Scientist: A tryptophan on a helix stands out at this site on ImuA, a translesion DNA synthesis-associated protein from Curvibacter.

The target sequence is: MSALLLDAIPSLWRACDLGQSAAPVCPSGFAVLDAELPGGGWPCGQLTEVLQPQAGWREWRLLAPSLARLSRQGSVMLVGPPLVPHLPALAWQGLVLDSLIWVQADSPTERLWAAEQALRCQTLAALLVWLPSGLSQGLRRLQLAAQAGRQAAPPCLWALRPWSARQQASPAPLRLGLRAGPGDALEVLMLKRRGRVLEQGLLLPAARPPALRAGPGAVPPQTPVSPSPRPFKPDRHVVDRALARPLG

The starting minibinder, of 67 residues, is: MSKEIKTVKLTSFITGKVKEKKLKIRPRAKVAVFQSKKGKLYFPFKKDDEWVIVIANPVDIELEPIE

Here is the predicted structure of the unmutated complex.
């Protein structure tokens, strides 16, 4: 009896003994993207980074279909968004506004703290946190908190960061970059994922017109007594140079 | 140190209406966490020396600490 054959048998049994599937995922709403996401959708219970030229650029276009689904399952928490979200448009896309939790935390330390607290609670379905570049230790803490979560259904966790953050190593198992595509399409670059490298960008189509929905996003704006805070004006002279490459 | 009672303004980002609640918050905190009876999370945060929860619908919500 060869020792190599005996060593192989135990690991074979361990690999197939439990019907535990891969970590749960949430469909992205884009078939071309789901085909390239390692589990067939956004991973739950793991950190995903989304890098873009500036905060507030296209994260809603990428994530709204998933957030609509997740908002029916639990809370959707926004930590430090750069602009007041346009809530009628999000409601029109199917996001349940009552599930929305908005935290206007101004510092990265406050944002990381709020995100970690949310990851410990059982009712969270989705968490979006806007963070600058750097913060390697904070990102590691978020990834660990997501993996160690005691929630019955692990949330999807997205860190939204500037494009410059791609230069640093990251604990996130999944990293995406966003660029403008042709004709108002959104190009998604798979910067890091489990499995094989994908060099070609994925094109997500433009948002569909509202004529296909039963109702418009019909939460009319009420005039707030105070203006919504606008603490974040994008610094537009910084970001466009990083996207001078005309790939797409 | 010990938590202190703070007036927290629940402000609707749709209508601008404000409702107030008294919540126990650590004095040095700038962000805290509470939950409703249904388990939905709310994060009061300090803005301009006031405590605020920003909420979509102007509802009267009972909030409990998470610890």
């Amino acid at each position: 009896m060869s020792a190599l054959l005996l060593d192989a048998i135990p690991s074979l049994w361990r690999a197939c003994d439990l019907g535990q599937s891969a970590a749960p995922v949430c469909p992205s709403g884009f078939a071309v993207l789901d085909a390239e996401l390692p589990g067939g959708g956004w991973p739950c219970g793991q950190l995903t980074e989304v890098l873009q030229p500036q905060a507030g650029w296209r994260e809603w276009r990428l994530l709204a279909p998933s957030l609509a689904r997740l908002s029916r399952q639990g809370s959707v928490m926004l930590v430090g968004p750069p602009l007041v979200p346009h809530l009628p448009a999000l409601a029109w896309q199917g996001l349940v506004l009552d599930s929305l939790i908005w935290v206007q935390a101004d510092s990265p330390t406050e944002r990381l703290w709020a995100a970690e607290q949310a990851l410990r609670c059982q009712t969270l379905a989705a968490l979006l946190v806007w963070l600058p570049s750097g913060l390697s230790q904070g990102l590691r803490r978020l990834q660990l908190a997501a993996q160690a979560g005691r929630q019955a259904a692990p949330p999807c966790l997205w860190a939204l960061r500037p494009w410059s953050a791609r230069q640093q190593a990251s604990p996130a198992p999944l990293r995406l970059g966003l660029r403008a595509g042709p004709g108002d399409a959104l190009e998604v670059l798979m910067l890091k994922r489990r499995g094989r490298v994908l060099e070609q960008g994925l094109l997500l189509p433009a948002a569909r017109p509202p004529a296909l929905r039963a109702g418009p996003g019909a939460v009319p704006p009420q005039t707030p007594v105070s203006p919504s805070p606008r603490p974040f004006k994008p610094d537009r002279h910084v970001v466009d140079r990083a996207l001078a490459r005309p790939l797409g | 140190m010990s938590k202190e009672i703070k007036t927290v303004k629940l402000t609707s980002f749709i209508t601008g209406k404000v409702k107030e609640k008294k919540l126990k918050i650590r004095p040095r905190a700038k962000v805290a966490v509470f939950q409703s009876k249904k388990g939905k999370l709310y994060f009061p945060f300090k803005k301009d020396d006031e405590w605020v929860i920003v909420i979509a619908n102007p509802v009267d919500i009972e909030l409990e600490p998470i610890e």

Colleague: That is the target's Trp113. Structures and binding changes here are not measured, but come from a prediction model's assessment of each variant's interface. Each design is compared with its parent, the best binder so far.

Scientist: The binder's Val31, in a loop, rests against target Glu110 and Trp113. What does V31M do?

Colleague: It is predicted to bind better and becomes the parent. Met31 touches target Trp113 and Ala114, and its longer, flexible side chain may fit that helix more closely. The binder also shifts, and its Val54 gains a backbone hydrogen bond with target Trp102.

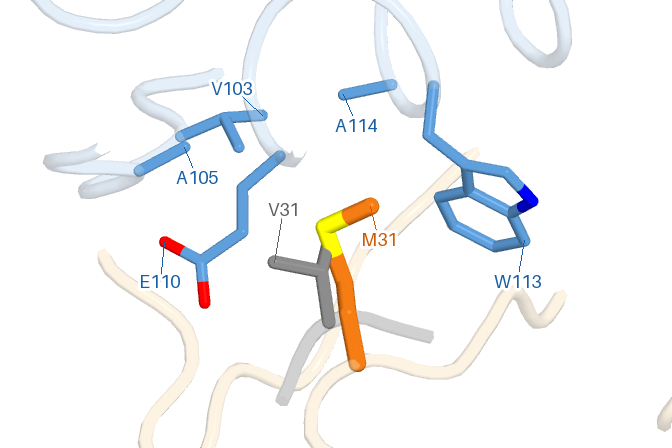
V31M near target Glu110, Trp113 and Ala114, with the old side chain gray, the new one orange and target residues blue. Here and below, any dashes link polar atoms that lie close in one sampled model; the text counts only contacts that most of the models share.

Scientist: In another loop, binder Phe13 contacts target Leu87, Leu100 and Trp102. How about F13Y?

Colleague: Predicted binding is worse, so Phe13 stays. The binder cannot be placed reliably, but those greasy neighbors probably offer little to an added hydroxyl.

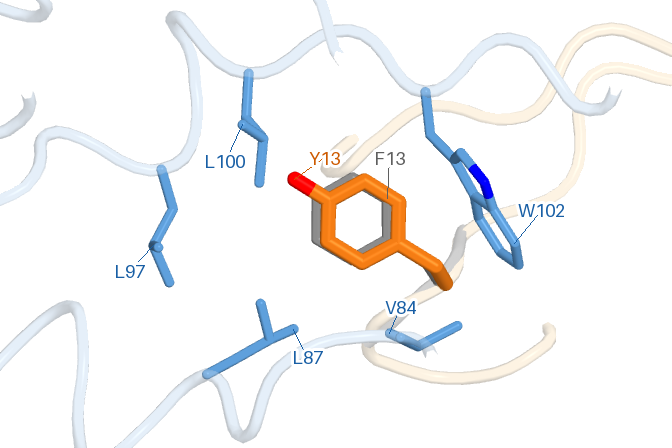
F13Y beside target Leu87, Leu100 and Trp102.

Scientist: And M31Y, where the methionine lies against target Trp113 and Ala114?

Colleague: That design is predicted to bind worse, with an uncertain placement. A rigid ring may not fit where methionine can bend. Met31 is kept.

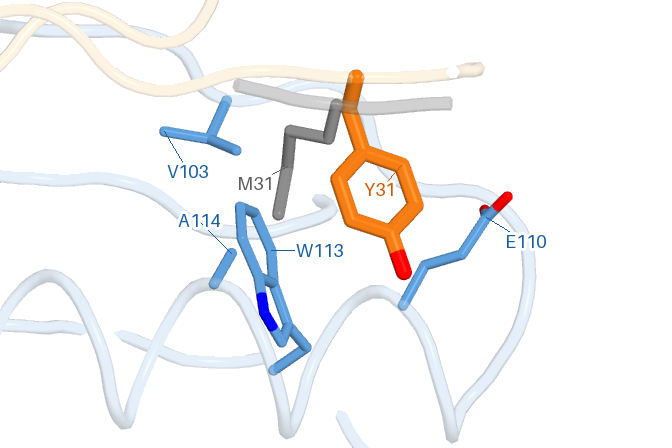
M31Y beside target Trp113 and Ala114.

Scientist: Binder loop residue Lys30 grazes target Glu110, and binder strand residue Val52 grazes target Gln104. What happens with K30N+V52Y?

Colleague: It is predicted to bind far worse and is dropped. No dependable complex emerges. Either the lost charge or the added bulk could be responsible.

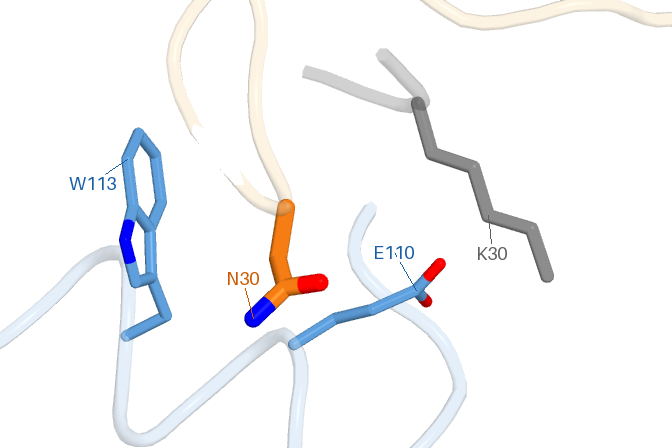
K30N, overlaid on the parent's pose, near target Glu110 and Trp113.

Scientist: Binder Phe43, in a loop, sits among target Met77, Val103, Trp113, Ala114, Gln117 and Ala118. What about F43Y?

Colleague: Modelled binding is far worse, and Phe43 remains. The new contacts are unclear, but this largely nonpolar pocket probably lacks the room or a hydrogen-bond partner for the hydroxyl.

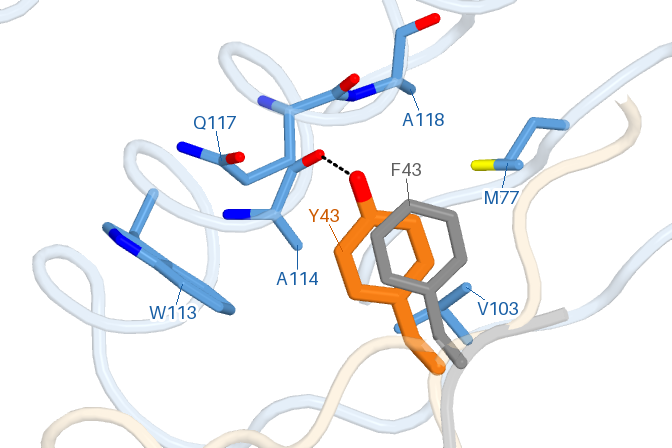
F43Y among target Met77, Val103, Ala114 and Ala118.

Scientist: F34L changes a strand residue with no consistent target contact. How does it fare?

Colleague: It is predicted to bind worse and is set aside. Its placement is unreliable, and contacts don't explain the loss. The ring might support the binder's own fold.

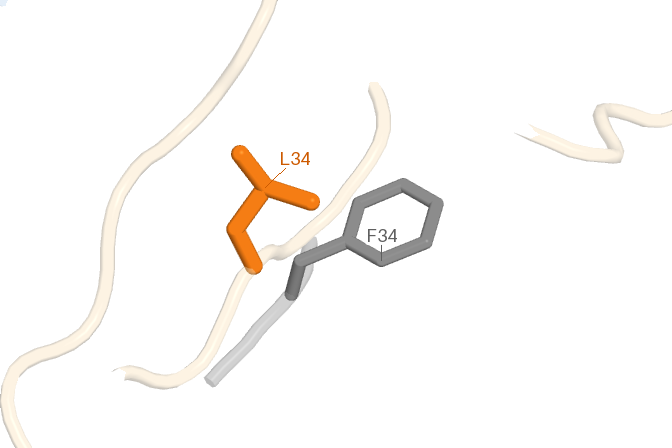
F34L, overlaid on the parent's pose, with no target residue close enough to draw.

Scientist: On the binder's strands, Thr11 has no lasting target contact, while Phe45 touches target Gln104, Ala105 and Glu110. What does T11K+F45E give?

Colleague: This design is predicted to bind far better, and both mutations carry forward. Glu45 lies against target Val103 and Gln104 and hydrogen-bonds to the backbone of Gln104 and Ala105, while Lys11 makes no regular contact. As the binder moves, its Met31 reaches target Ala105 and its Val54 loses the backbone bond. A carboxylate suits exposed backbone NH groups, a plausible explanation, though neither mutation appears alone.

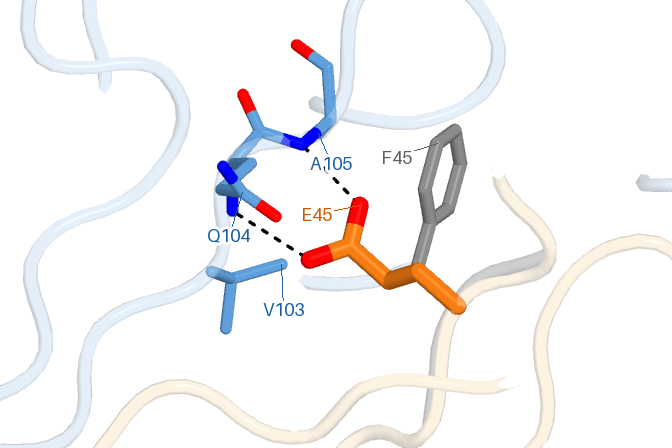
F45E, with the old binder overlaid on the new pose, beside target Val103, Gln104 and Ala105.

Scientist: What of R28Q, at a loop arginine that doesn't steadily touch the target?

Colleague: Predicted binding is about the same, so the parent stands. The pose moves, but Gln28 finds no stable partner either.

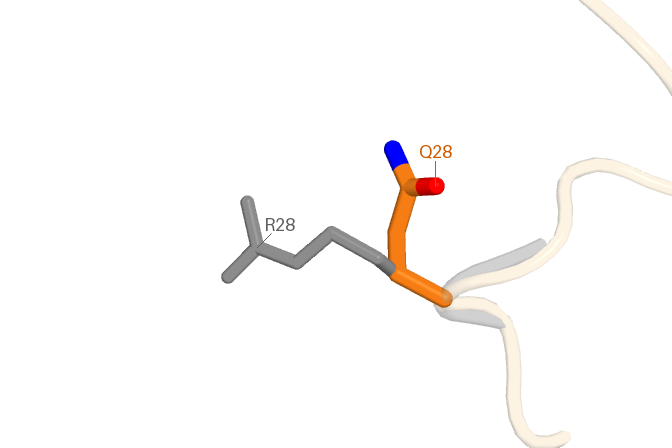
R28Q, with the old binder overlaid on the new pose and no target residue close enough to draw.

Scientist: Binder Ile66, in a loop near the chain's end, also lacks a regular contact. And I66S?

Colleague: It is predicted to bind worse and is not kept. The binder shifts, with Ser66 no more engaged than before, so contacts leave this unexplained.

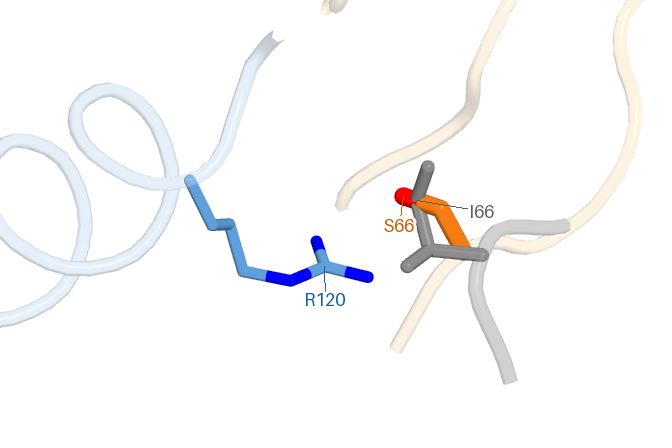
I66S with target Arg120.

Scientist: Binder Phe43 now touches target Met77, Val103, Trp113, Ala114 and Gln117. How does F43Q do?

Colleague: The prediction is far worse binding, with no trustworthy arrangement. A polar amide probably cannot replace the ring's broad hydrophobic surface, and Phe43 stays.

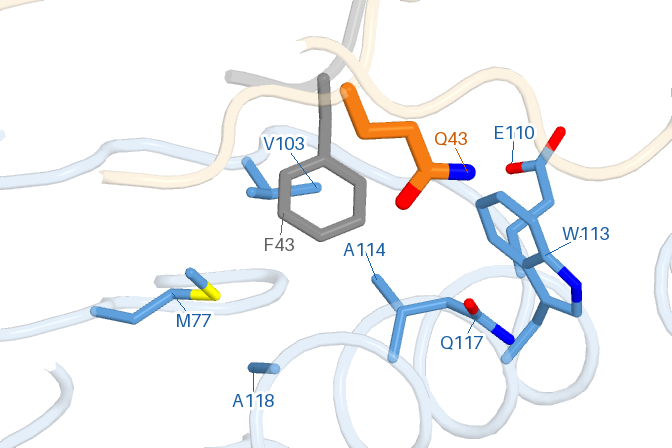
F43Q, overlaid on the parent's pose, among target Met77, Val103, Trp113 and Gln117.

Scientist: Binder Phe13 meets target Leu87, Leu100 and Trp102, and binder Met31 meets target Ala105, Glu110 and Trp113. What about F13D+M31H?

Colleague: The pair is predicted to bind far worse and is discarded. The complex is too uncertain to read. Both mutations put polar groups where nonpolar ones fit, and either or both could be costly.

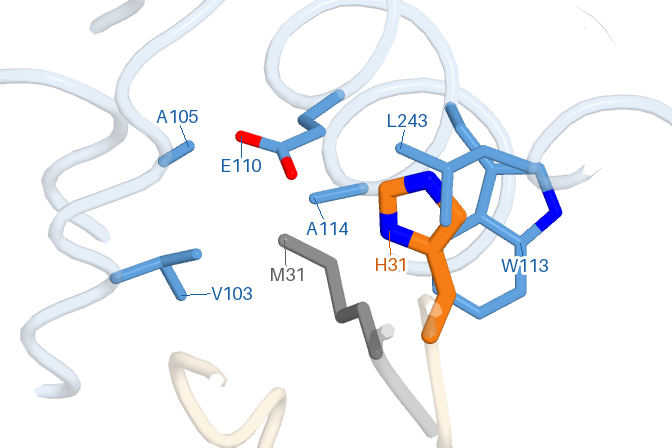
M31H, overlaid on the parent's pose, near target Ala105, Glu110 and Trp113.

Scientist: On a binder strand, Leu41 touches target Cys121. What does L41V do?

Colleague: It is predicted to bind far worse, so Leu41 remains. There is no reliable pose, but valine is shorter and branches nearer the backbone, so it may fail to reach the same surface.

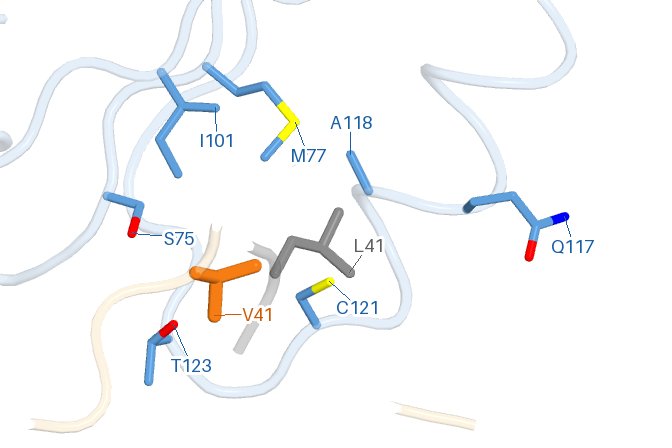
L41V near target Ala118, Cys121 and Thr123.

Scientist: And V54Y, where the strand valine lies against target Trp102 and Gln104?

Colleague: That design is predicted to bind better and is the new parent. Tyr54 keeps the same partners, perhaps covering them more fully with its ring. The pose adjusts, and binder Leu41 picks up target Ala118.

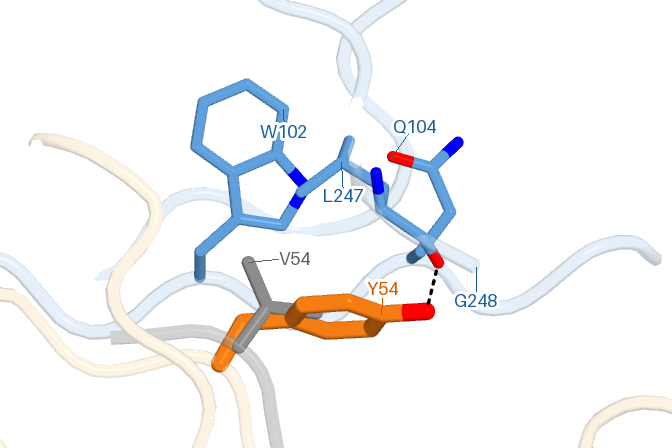
V54Y beside target Trp102 and Gln104.

Scientist: With binder Phe43 in the same pocket as before, what comes of F43V?

Colleague: Computed binding is far worse, and the parent is unchanged. In a shifted pose, Val43 touches only target Val103, which binder Met31 no longer reaches. Together with the tyrosine and glutamine results, this suggests the pocket needs both phenylalanine's size and its nonpolar character.

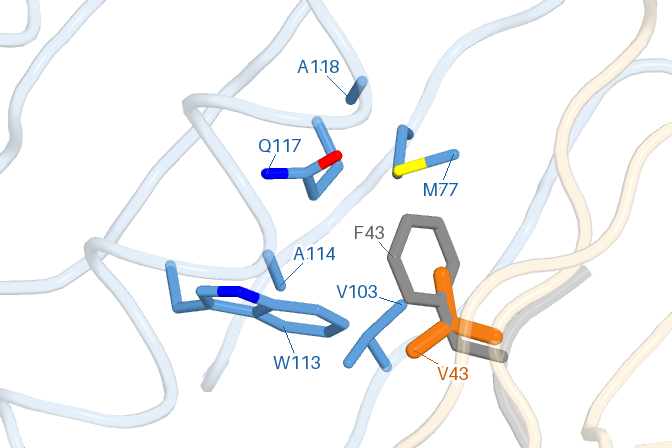
F43V among target Met77, Val103, Trp113 and Gln117.

Scientist: Binder strand residue Lys47 forms a salt bridge with target Asp106. How about K47R?

Colleague: It is predicted to bind about as well, so Lys47 stays. Arg47 keeps the bridge and also touches target Gln104, suggesting that either positive side chain serves.

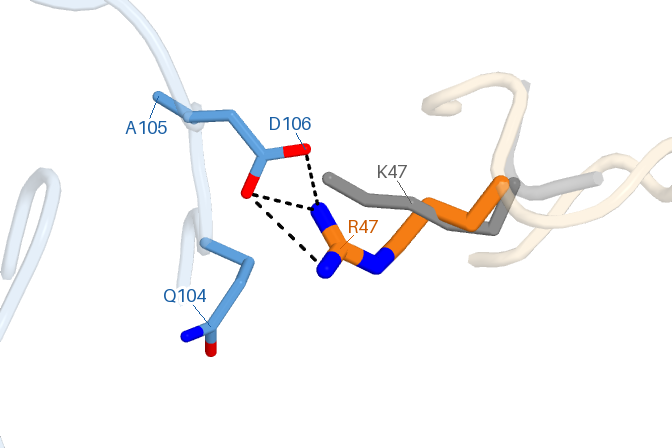
K47R near target Gln104 and Asp106.

Scientist: What about I14L+K47R, changing that bridging lysine along with a loop isoleucine that touches target Leu97?

Colleague: Predicted binding is essentially unchanged, and neither is adopted. Leu14 touches target Leu87 as well as Leu97, and Arg47 behaves as before. Extra contacts need not improve a prediction.

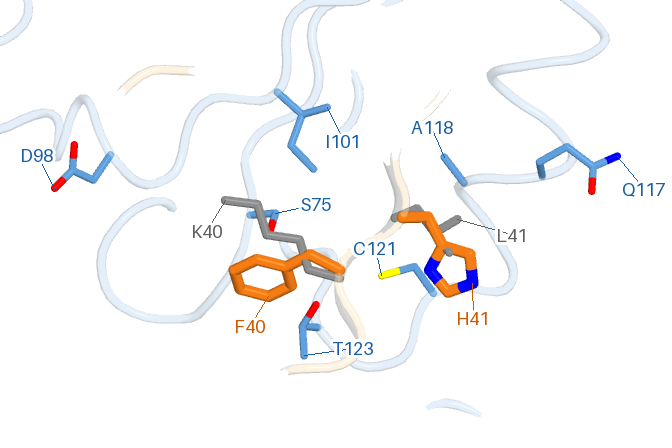
I14L beside target Leu87 and Leu97.

Scientist: Binder Lys40, on a strand, hydrogen-bonds to target Asp98's backbone and rests on Ile101, while binder Leu41 touches target Ala118 and Cys121. What does K40F+L41H do?

Colleague: It is predicted to bind far worse and is dropped, with no clear placement. Phenylalanine's side chain cannot donate a hydrogen bond, and histidine is more polar than leucine, but their effects can't be separated.

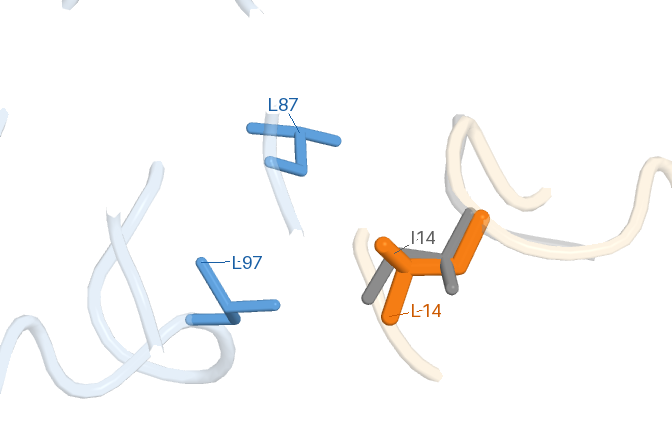
K40F+L41H, overlaid on the parent's pose, near target Asp98, Ile101, Ala118 and Cys121.

Scientist: And K40L+A56H, replacing that hydrogen-bonding lysine and a loop alanine that touches target Asp98?

Colleague: Modelled binding is far worse, so neither is kept. The geometry is in doubt. Losing the lysine's hydrogen bond could matter, as could crowding from histidine.

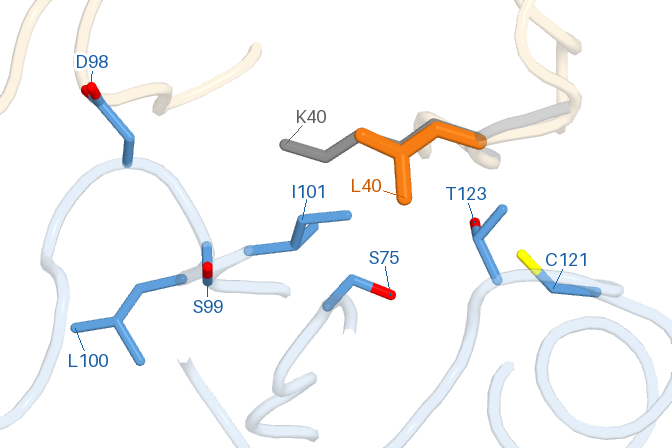
K40L near target Asp98, Ser99 and Ile101.

Scientist: Which design comes out best overall?

Colleague: The one carrying T11K+V31M+F45E+V54Y. It is predicted to bind far better than the starting design, with a confidently modelled interface.

Its sequence is: MSKEIKTVKLKSFITGKVKEKKLKIRPRAKMAVFQSKKGKLYFPEKKDDEWVIYIANPVDIELEPIE

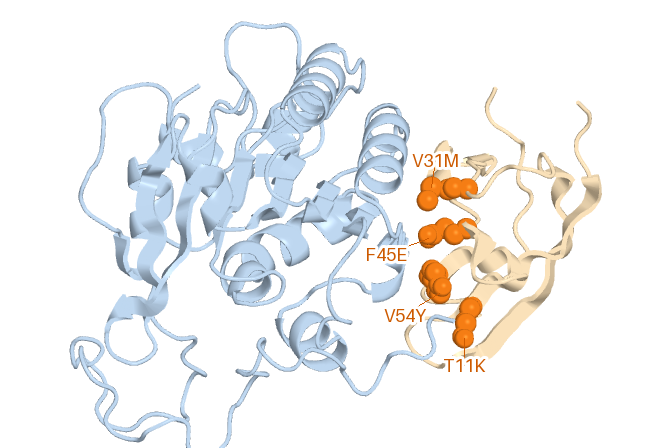
The final complex, with the target pale blue, the binder pale orange and side chains that differ from the start as orange spheres.

Scientist: So what does this target want from a binder?

Colleague: The predictions favor well-fitted nonpolar side chains, most clearly phenylalanine at binder position 43, in the pocket around target Met77, Val103 and Trp113. They prefer methionine at binder position 31 against target Trp113, leucine at 41 by target Cys121, phenylalanine at 13 by target Leu87, and tyrosine at 54 against target Trp102.

Around these, the favored design has polar partners: binder Glu45 for the backbone of target Gln104 and Ala105, binder Lys40 for the backbone of target Asp98, and a positive charge at binder position 47 for target Asp106. Their individual contributions are less certain.

The predictions argue against shrinking binder positions 41 or 43, adding polarity at 13 or 43, and putting tyrosine at 31. Even binder Phe34 and Ile66, without steady target contacts, are not free to change.